Target, 8-oxo-dGTP diphosphatase from a Gammaproteobacteria bacterium: MQVVAGILQDADARYLITDRANAKSMQDFWEFPGGKLMQGESTADALSRELNEELGIRITAFEHFFSLEHDYPDIRVAIEFFLVGEWQGKPSGVEGQSLQWVSVDDLGESKLLPADQPLVEALRRR

Starting nanobody (VHH): QVQLVESGGGLVQAGGSLRLSCAASGRTDSIIAMGWFRQAPGKEREFVAAIIRSSGSTYYADSVKGRFTISRDNAKNTVYLQMNSLKPEDTAVYYCAAEEGLGLGLDEELFYQYWGQGTQVTVSS

Predicted structure:
């Protein structure tokens, strides 16, 4: 299973997180916007598609920032996080999800998915 | 290798309370979350509750929210399930489980590598 996520930062050095109100599980948690790759899809195409579907934006510049992976007994998981440096449009909750812009200092107090905690530590060291 | 041992199951009347314990031993430093699942006769095993080891953040199935509380004692590598206002539909074998991965789905059996033997909880009307 491959997953991509986008790291958007505003002019005040705040990061965009979205809630999971419409997810089928872990609805109390927040996350960085993204999703699973489709079969045959590149990470770049998946990132562009997911951020358009969830936020209504068109990304124009991004770079890889951070990777996580784990081998579970029945599935291998990889998560790739991209810093999104440029985009067109204003991020909005196209799927009905809530958005929050959060400083790196306040990310630790956000109820993020456990998988996002190593990413928060990496962001603190930027 | 991680071993999980449940205790505290038993027979209780509806409206009563029971506290389950799960002690983890072995190589526990890699565990990021622990949780409880249950299986009633003739049903699929279902998620009950989970707790993240480092933060203490919790997650509950809707059917137990407000009645059950998961907690931890990291010094003892033990988690607890306080079950209050018990109902006959809570009757099941309760399994402790542990995850050493990414914490992507605390309610998904697929992501738990270690399981206890289970403890029976029976709620009579």
């Amino acid at each position: 299973m491959q997953v991509v996520a986008g790291i958007l930062q505003d002019a005040d050095a705040r990061y965009l997180i979205t809630d999971r109100a419409n997810a089928k599980s872990m609805q109390d948690f927040w996350e960085f916007p993204g999703g699973k790759l489709m079969q045959g899809e590149s990470t770049a195409d998946a990132l562009s598609r997911e951020l358009n579907e969830e936020l209504g934006i068109r990304i124009t510049a991004f770079e890889h920032f951070f990777s996580l992976e784990h081998d579970y007994p029945d599935i291998r998981v990889a998560i790739e996080f991209f810093l999104v440096g440029e985009w067109q449009g204003k991020p909005s909750g196209v799927e009905g999800q809530s958005l929050q812009w959060v400083s790196v200092d306040d990310l630790g107090e956000s109820k993020l998915l456990p998988a996002d905690q190593p990413l928060v530590e990496a962001l603190r060291r930027r | 290798q991680v071993q999980l041992v449940e205790s505290g199951g038993g027979l209780v009347q509806a409206g009563g309370s029971l506290r389950l314990s799960c002690a983890a031993s072995g190589r526990t430093d890699s565990i990021i979350a622990m949780g409880w699942f249950r299986q009633a006769p003739g049903k699929e095993r279902e998620f009950v509750a989970a707790i993240i080891r480092s933060s203490g953040s919790t997650y509950y199935a809707d059917s137990v929210k407000g009645r059950f509380t998961i907690s931890r004692d990291n010094a003892k590598n033990t988690v607890y399930l306080q079950m209050n206002s018990l109902k006959p539909e809570d009757t099941a074998v309760y399994y402790c489980a542990a995850e050493e991965g990414l914490g992507l789905g605390l309610d998904e059996e697929l992501f738990y590598q270690y399981w206890g033997q289970g403890t029976q909880v029976t709620v009579s009307s």

The site spanned target strands bearing H70, Y72, I75 and V77, a loop bearing M26 and F29, and the helix residues P114 and A115. The binder's CDR3 covered the strands, with E99, L102, F111 and Q113 gathered around target Y72. In CDR2, I52 and Y59 rested against target F29. Numbering is sequential along each chain and follows no antibody scheme. All structures were modelled and all binding outcomes computed from them, with nothing measured. Each mutant was built on the template, the best design up to that point.

S57A/L104E/D107S was a far poorer predicted binder than the starting template. Binder L104 had lain against target V77 and A115, while S57 and D107 had only grazed the target. The mutant could not be placed reliably. A charge in the leucine's nonpolar setting was a plausible cause, though it was not tested alone.

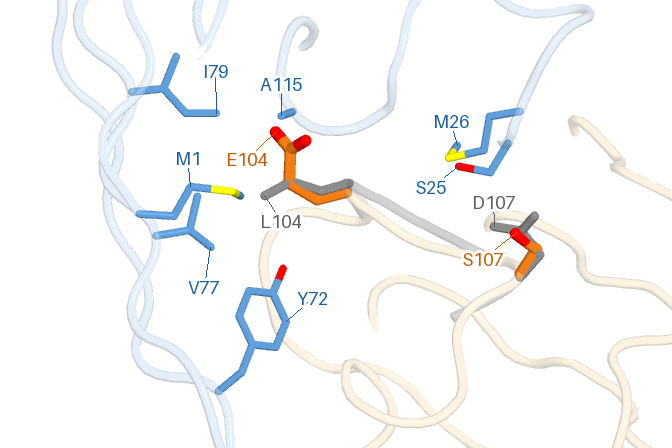
L104E and D107S near target S25, M26, V77 and A115, with old side chains in gray, new ones in orange and target residues in blue. Each close-up shows one of several predicted models, with close polar atoms joined by dashes; the text follows the consensus of the predictions, so the two can differ.

Y59K/F111H also gave a much poorer predicted binder. Binder Y59 had covered target M26 and F29 and hydrogen-bonded to Q27 and the M26 backbone, while binder F111 had leaned on target Y72. No dependable pose emerged, perhaps because two aromatic contacts were handed to more polar side chains at once.

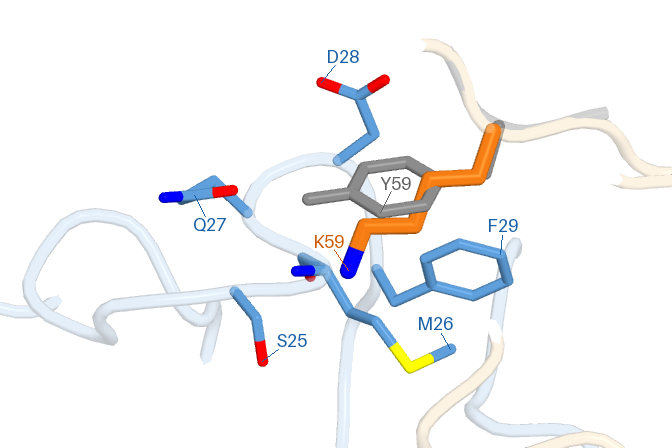
Y59K laid onto the template's pose, beside target M26, Q27 and F29.

E99D/L104F/Q113D was a better predicted binder and became the template. Where the leucine had met target V77 and A115, binder F104 reached M1, V3, V77 and I79, suggesting that the ring covered this hydrophobic strand surface more fully. Binder D99 kept the hydrogen bond to target Y72, and D113 added one to target H70. Binder F111 gained contact with target M1, I75 and V77, although T58 and Y59 in CDR2 lost their hydrogen bonds. The gain could not be assigned to any one mutation.

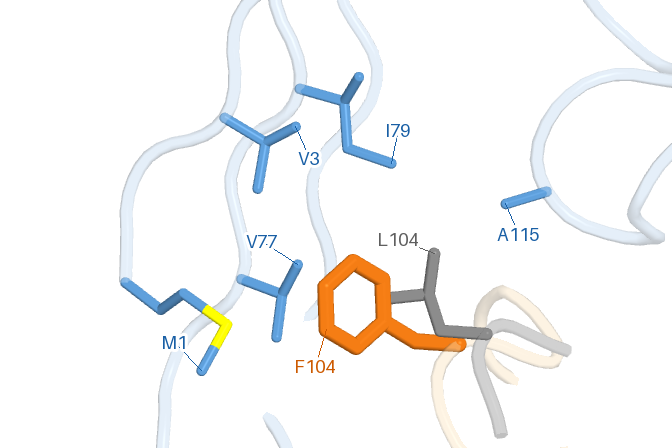
L104F among target M1, V3, V77, I79 and A115.

With D99Q/E100W/D113S, the design was a far poorer predicted binder than the new template. The two binder aspartates had hydrogen-bonded to target Y72 and H70, whereas E100 had hardly reached the target. The mutant's placement was uncertain, so losing the carboxylates and adding a bulky tryptophan both remained possible explanations.

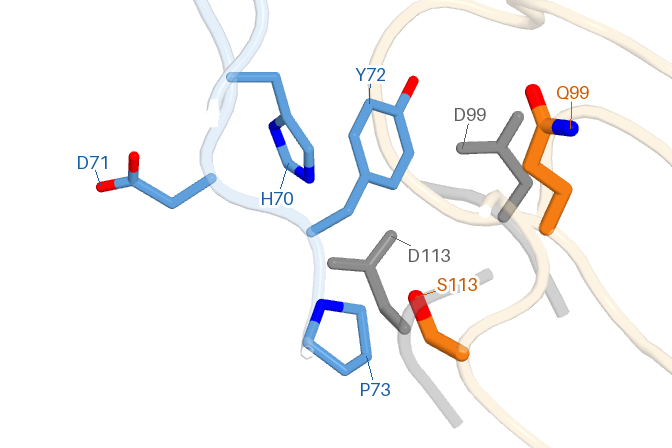
D99Q and D113S beside target H70, D71, Y72 and P73.

Y59W/G101D likewise produced a much poorer predicted binder. Binder Y59 had sat on target M26 and F29, and G101 had skimmed target H70 and Y72. There was no trustworthy complex to inspect. Tryptophan may have been too large, or CDR3 may have needed the backbone freedom of glycine.

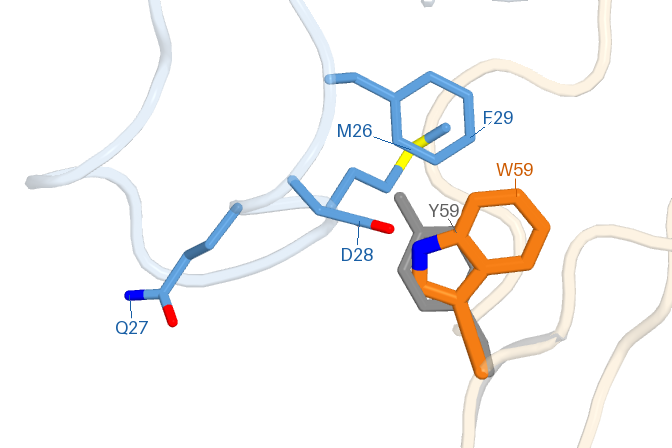
Y59W superimposed on the template's pose, near target M26 and F29.

Y59F/G105L made a better predicted binder, and both mutations were carried forward. Binder F59 kept the contacts with target M26 and F29, so the tyrosine hydroxyl, no longer bonded to the target, appeared dispensable. Binder L105 brushed target R20, S25 and M26, where glycine had made no lasting contact, and D107 settled against target S25. These small changes did not reveal which mutation mattered more.

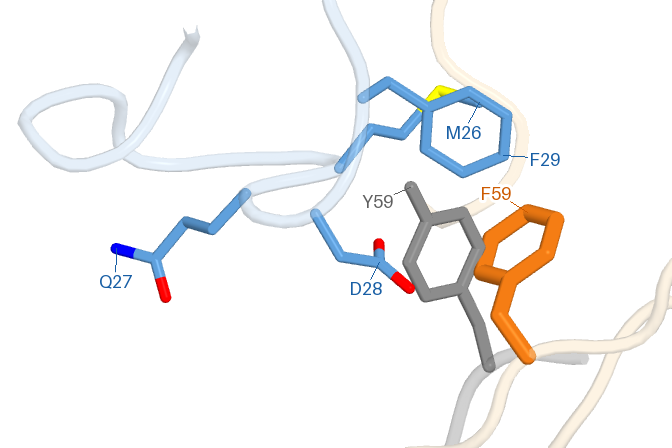
Y59F beside the target loop from M26 to F29.

L106G/L110E was a poorer predicted binder. Binder L106 had rested on target M26, which glycine scarcely reached. Binder E110 lay against target I75 more closely than the leucine had, and S57 picked up target F29. The likely costs were lost nonpolar cover on target M26 and a carboxylate introduced near target D74.

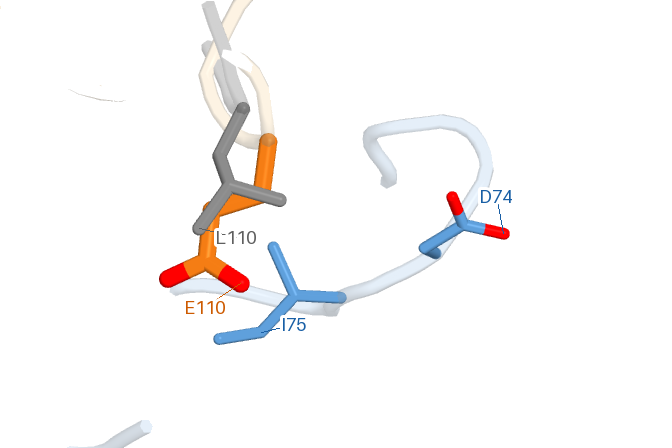
L110E next to target D74 and I75.

L105W/F111M yielded a far poorer predicted binder. Unlike the leucine near the target loop, binder W105 occupied target M1, V3, V77 and I79. Binder F104 lost M1 and V77 and met target L113, A115 and D116 instead. Binder M111 kept target Y72 and V77 but gave up M1 and I75. Tryptophan seemed to compete with F104 for one patch, while methionine covered less than the ring it replaced.

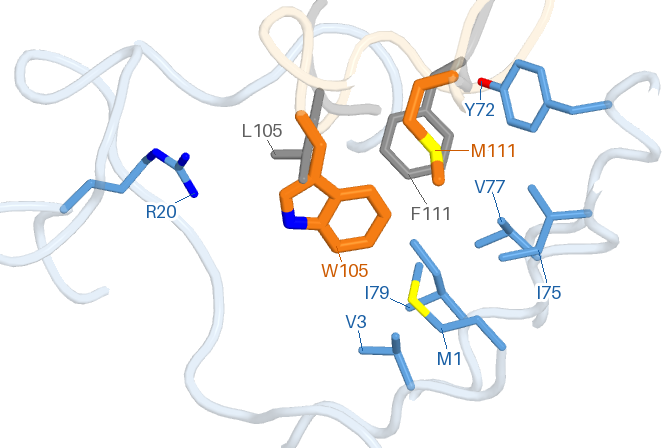
L105W and F111M with target M1, V3, Y72, I75, V77 and I79.

D99E/D113S came out a poorer predicted binder. Binder E99 still hydrogen-bonded to target Y72, but S113 lost the bond to target H70 and made only glancing contacts. Binder F104 also slipped off target M1. This pointed to position 113, although an effect of the longer side chain at 99 could not be excluded.

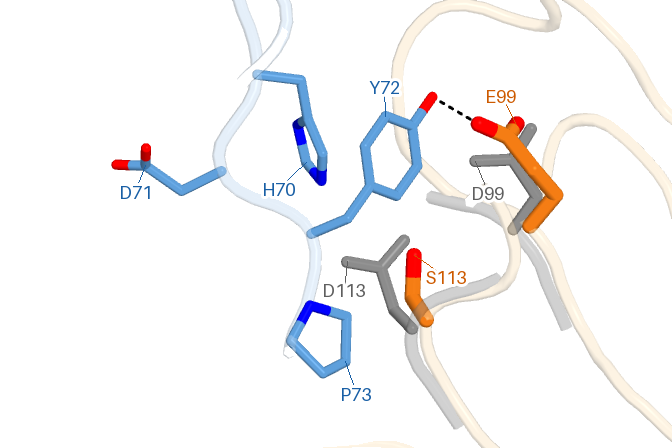
D99E and D113S near target H70, Y72 and P73.

D99Y/Y112V was also a poorer predicted binder. Binder Y99 lost the aspartate's hydrogen bond to target Y72 and found no steady partner, while position 112 stayed peripheral. The backbone bond to target Y72 passed from binder L102 to F104, suggesting that CDR3 had rearranged.

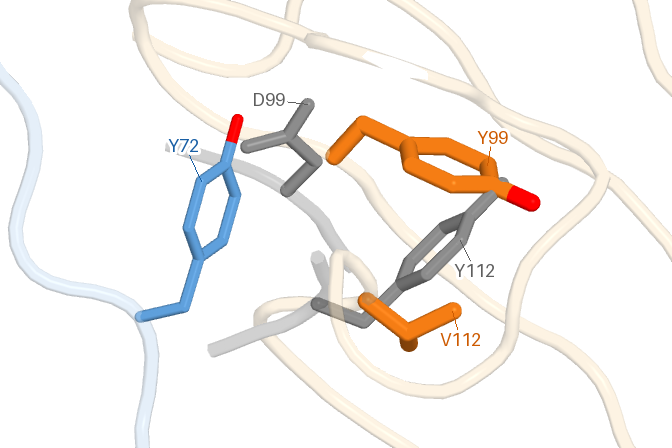
D99Y and Y112V around target Y72.

G101Q/G103D/L110I left the design a far poorer predicted binder. Binder G103 had formed a backbone-to-backbone hydrogen bond with target A115, whereas G101 and L110 had touched the target only lightly. No credible pose was found. Replacing two glycines with polar side chains may have disturbed the shape of CDR3.

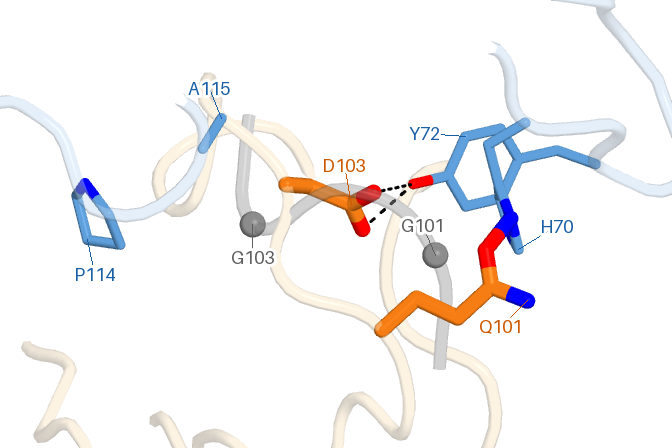
G101Q and G103D with target H70, Y72, P114 and A115.

I52D/G103A was about as good a predicted binder as the template and was not kept. Binder D52 lost target F29 and most of its contact with P114. Binder A103 preserved the backbone bond to target A115 and added contact with P114, as did F59. Among other shifts, framework K65 formed a salt bridge with target D28, and binder L102 and D107 each lost a hydrogen bond. Gains and losses may have cancelled.

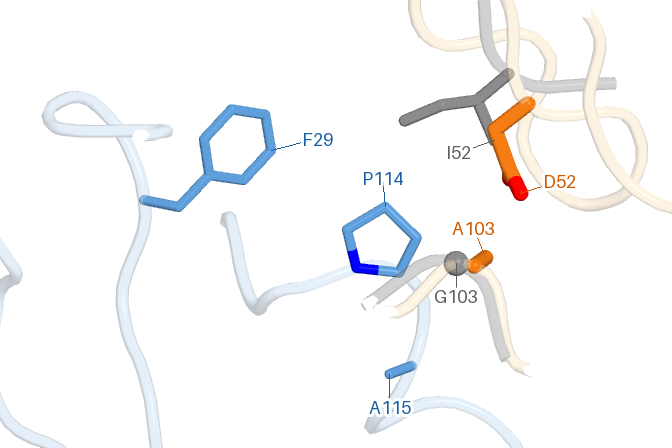
I52D and G103A near target F29, P114 and A115.

G103F/F111I proved a much poorer predicted binder. Binder G103 had bonded to target A115, and F111 had spanned target M1, Y72, I75 and V77. The mutant's pose was too uncertain to interpret. A rigid ring may not have fitted at 103, or isoleucine may have failed to replace the broad aromatic face at 111.

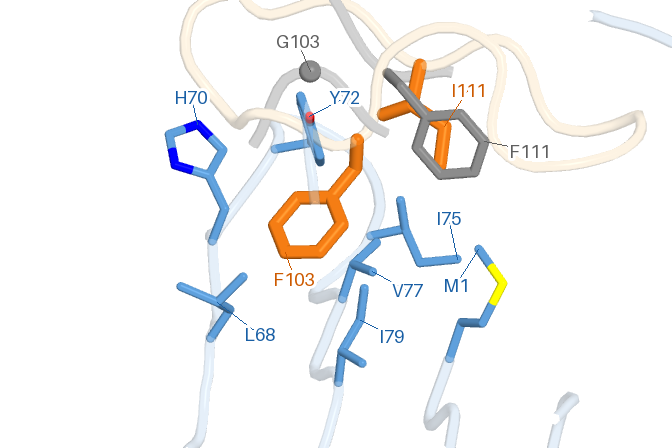
G103F and F111I with target M1, H70, Y72, I75 and V77.

F59N/D107T/F111M resulted in a poorer predicted binder. Binder N59 lost the ring's hold on target M26 and F29. Binder T107 stayed against target S25 but lacked the aspartate's hydrogen bonds to S25 and the M26 backbone. Binder M111 lost target I75, and F104 shifted from target M1 and V77 to A115. Each mutation removed contacts, so any could have contributed.

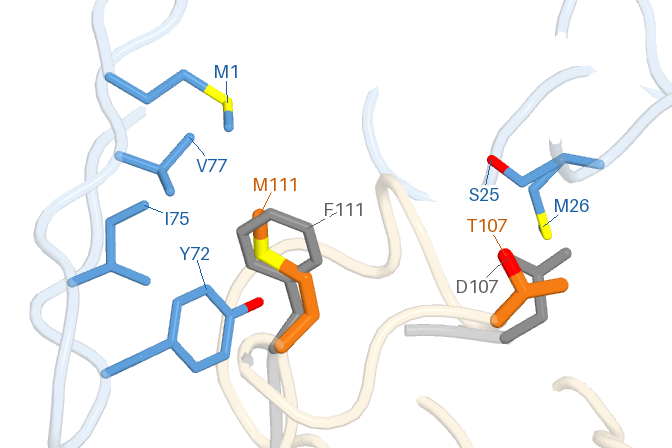
D107T and F111M with target S25, M26, Y72, I75 and V77.

L102I/G103L was a better predicted binder and became the template. Binder I102 kept target H70, V77 and the backbone bond to Y72, traded E69 and I79 for contact with L68 and Y72, and lost its bond to A115. Binder L103 retained its own backbone bond to target A115 and rested on P114, joined there by binder F59 and L106. Binder K65 paired with target D28. Nonpolar cover around the proline may have outweighed the contacts lost between binder I52, L106 and F111 and target F29, M26 and M1, respectively.

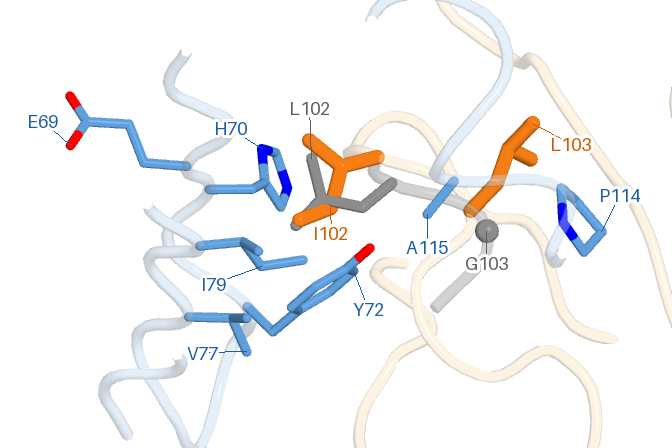
L102I and G103L with target H70, Y72, V77, P114 and A115.

This mutant was the best overall and a far better predicted binder than the start, with a confidently modelled interface. It carried Y59F/E99D/L102I/G103L/L104F/G105L/Q113D.

Final sequence: QVQLVESGGGLVQAGGSLRLSCAASGRTDSIIAMGWFRQAPGKEREFVAAIIRSSGSTFYADSVKGRFTISRDNAKNTVYLQMNSLKPEDTAVYYCAADEGILFLLDEELFYDYWGQGTQVTVSS

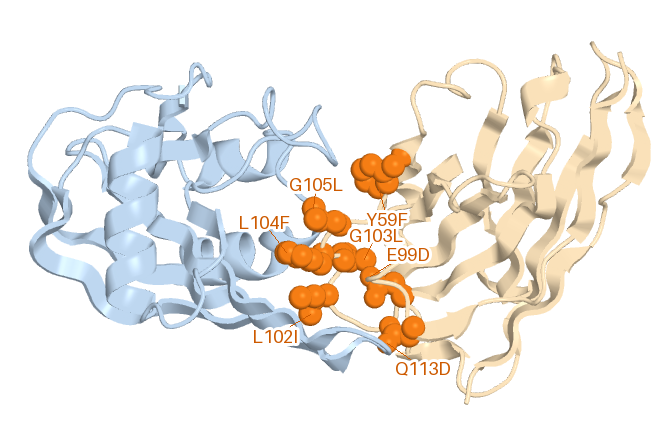
The final complex, with the target in pale blue, the binder in pale orange and side chains that differ from the start as orange spheres.

Because mutations always came in groups, preferences at single positions remained inferences. The predictions favored a hydrophobic CDR3 over the target strands: I102 against L68, H70, Y72 and V77, F104 against M1, V77 and I79, and F111 against Y72, I75 and V77. They also favored leucines at binder 103, 105 and 106 and phenylalanine at 59, together covering target P114, M26 and F29. Around these, aspartates at binder 99, 113 and 107 supplied hydrogen bonds to target Y72, H70 and the M26 backbone, respectively. The predictions disfavored mutants that put acidic residues at binder 103, 104 or 110, replaced G101 or F111, removed the L106 side chain or those aspartates, or introduced tryptophan at 59, 100 or 105.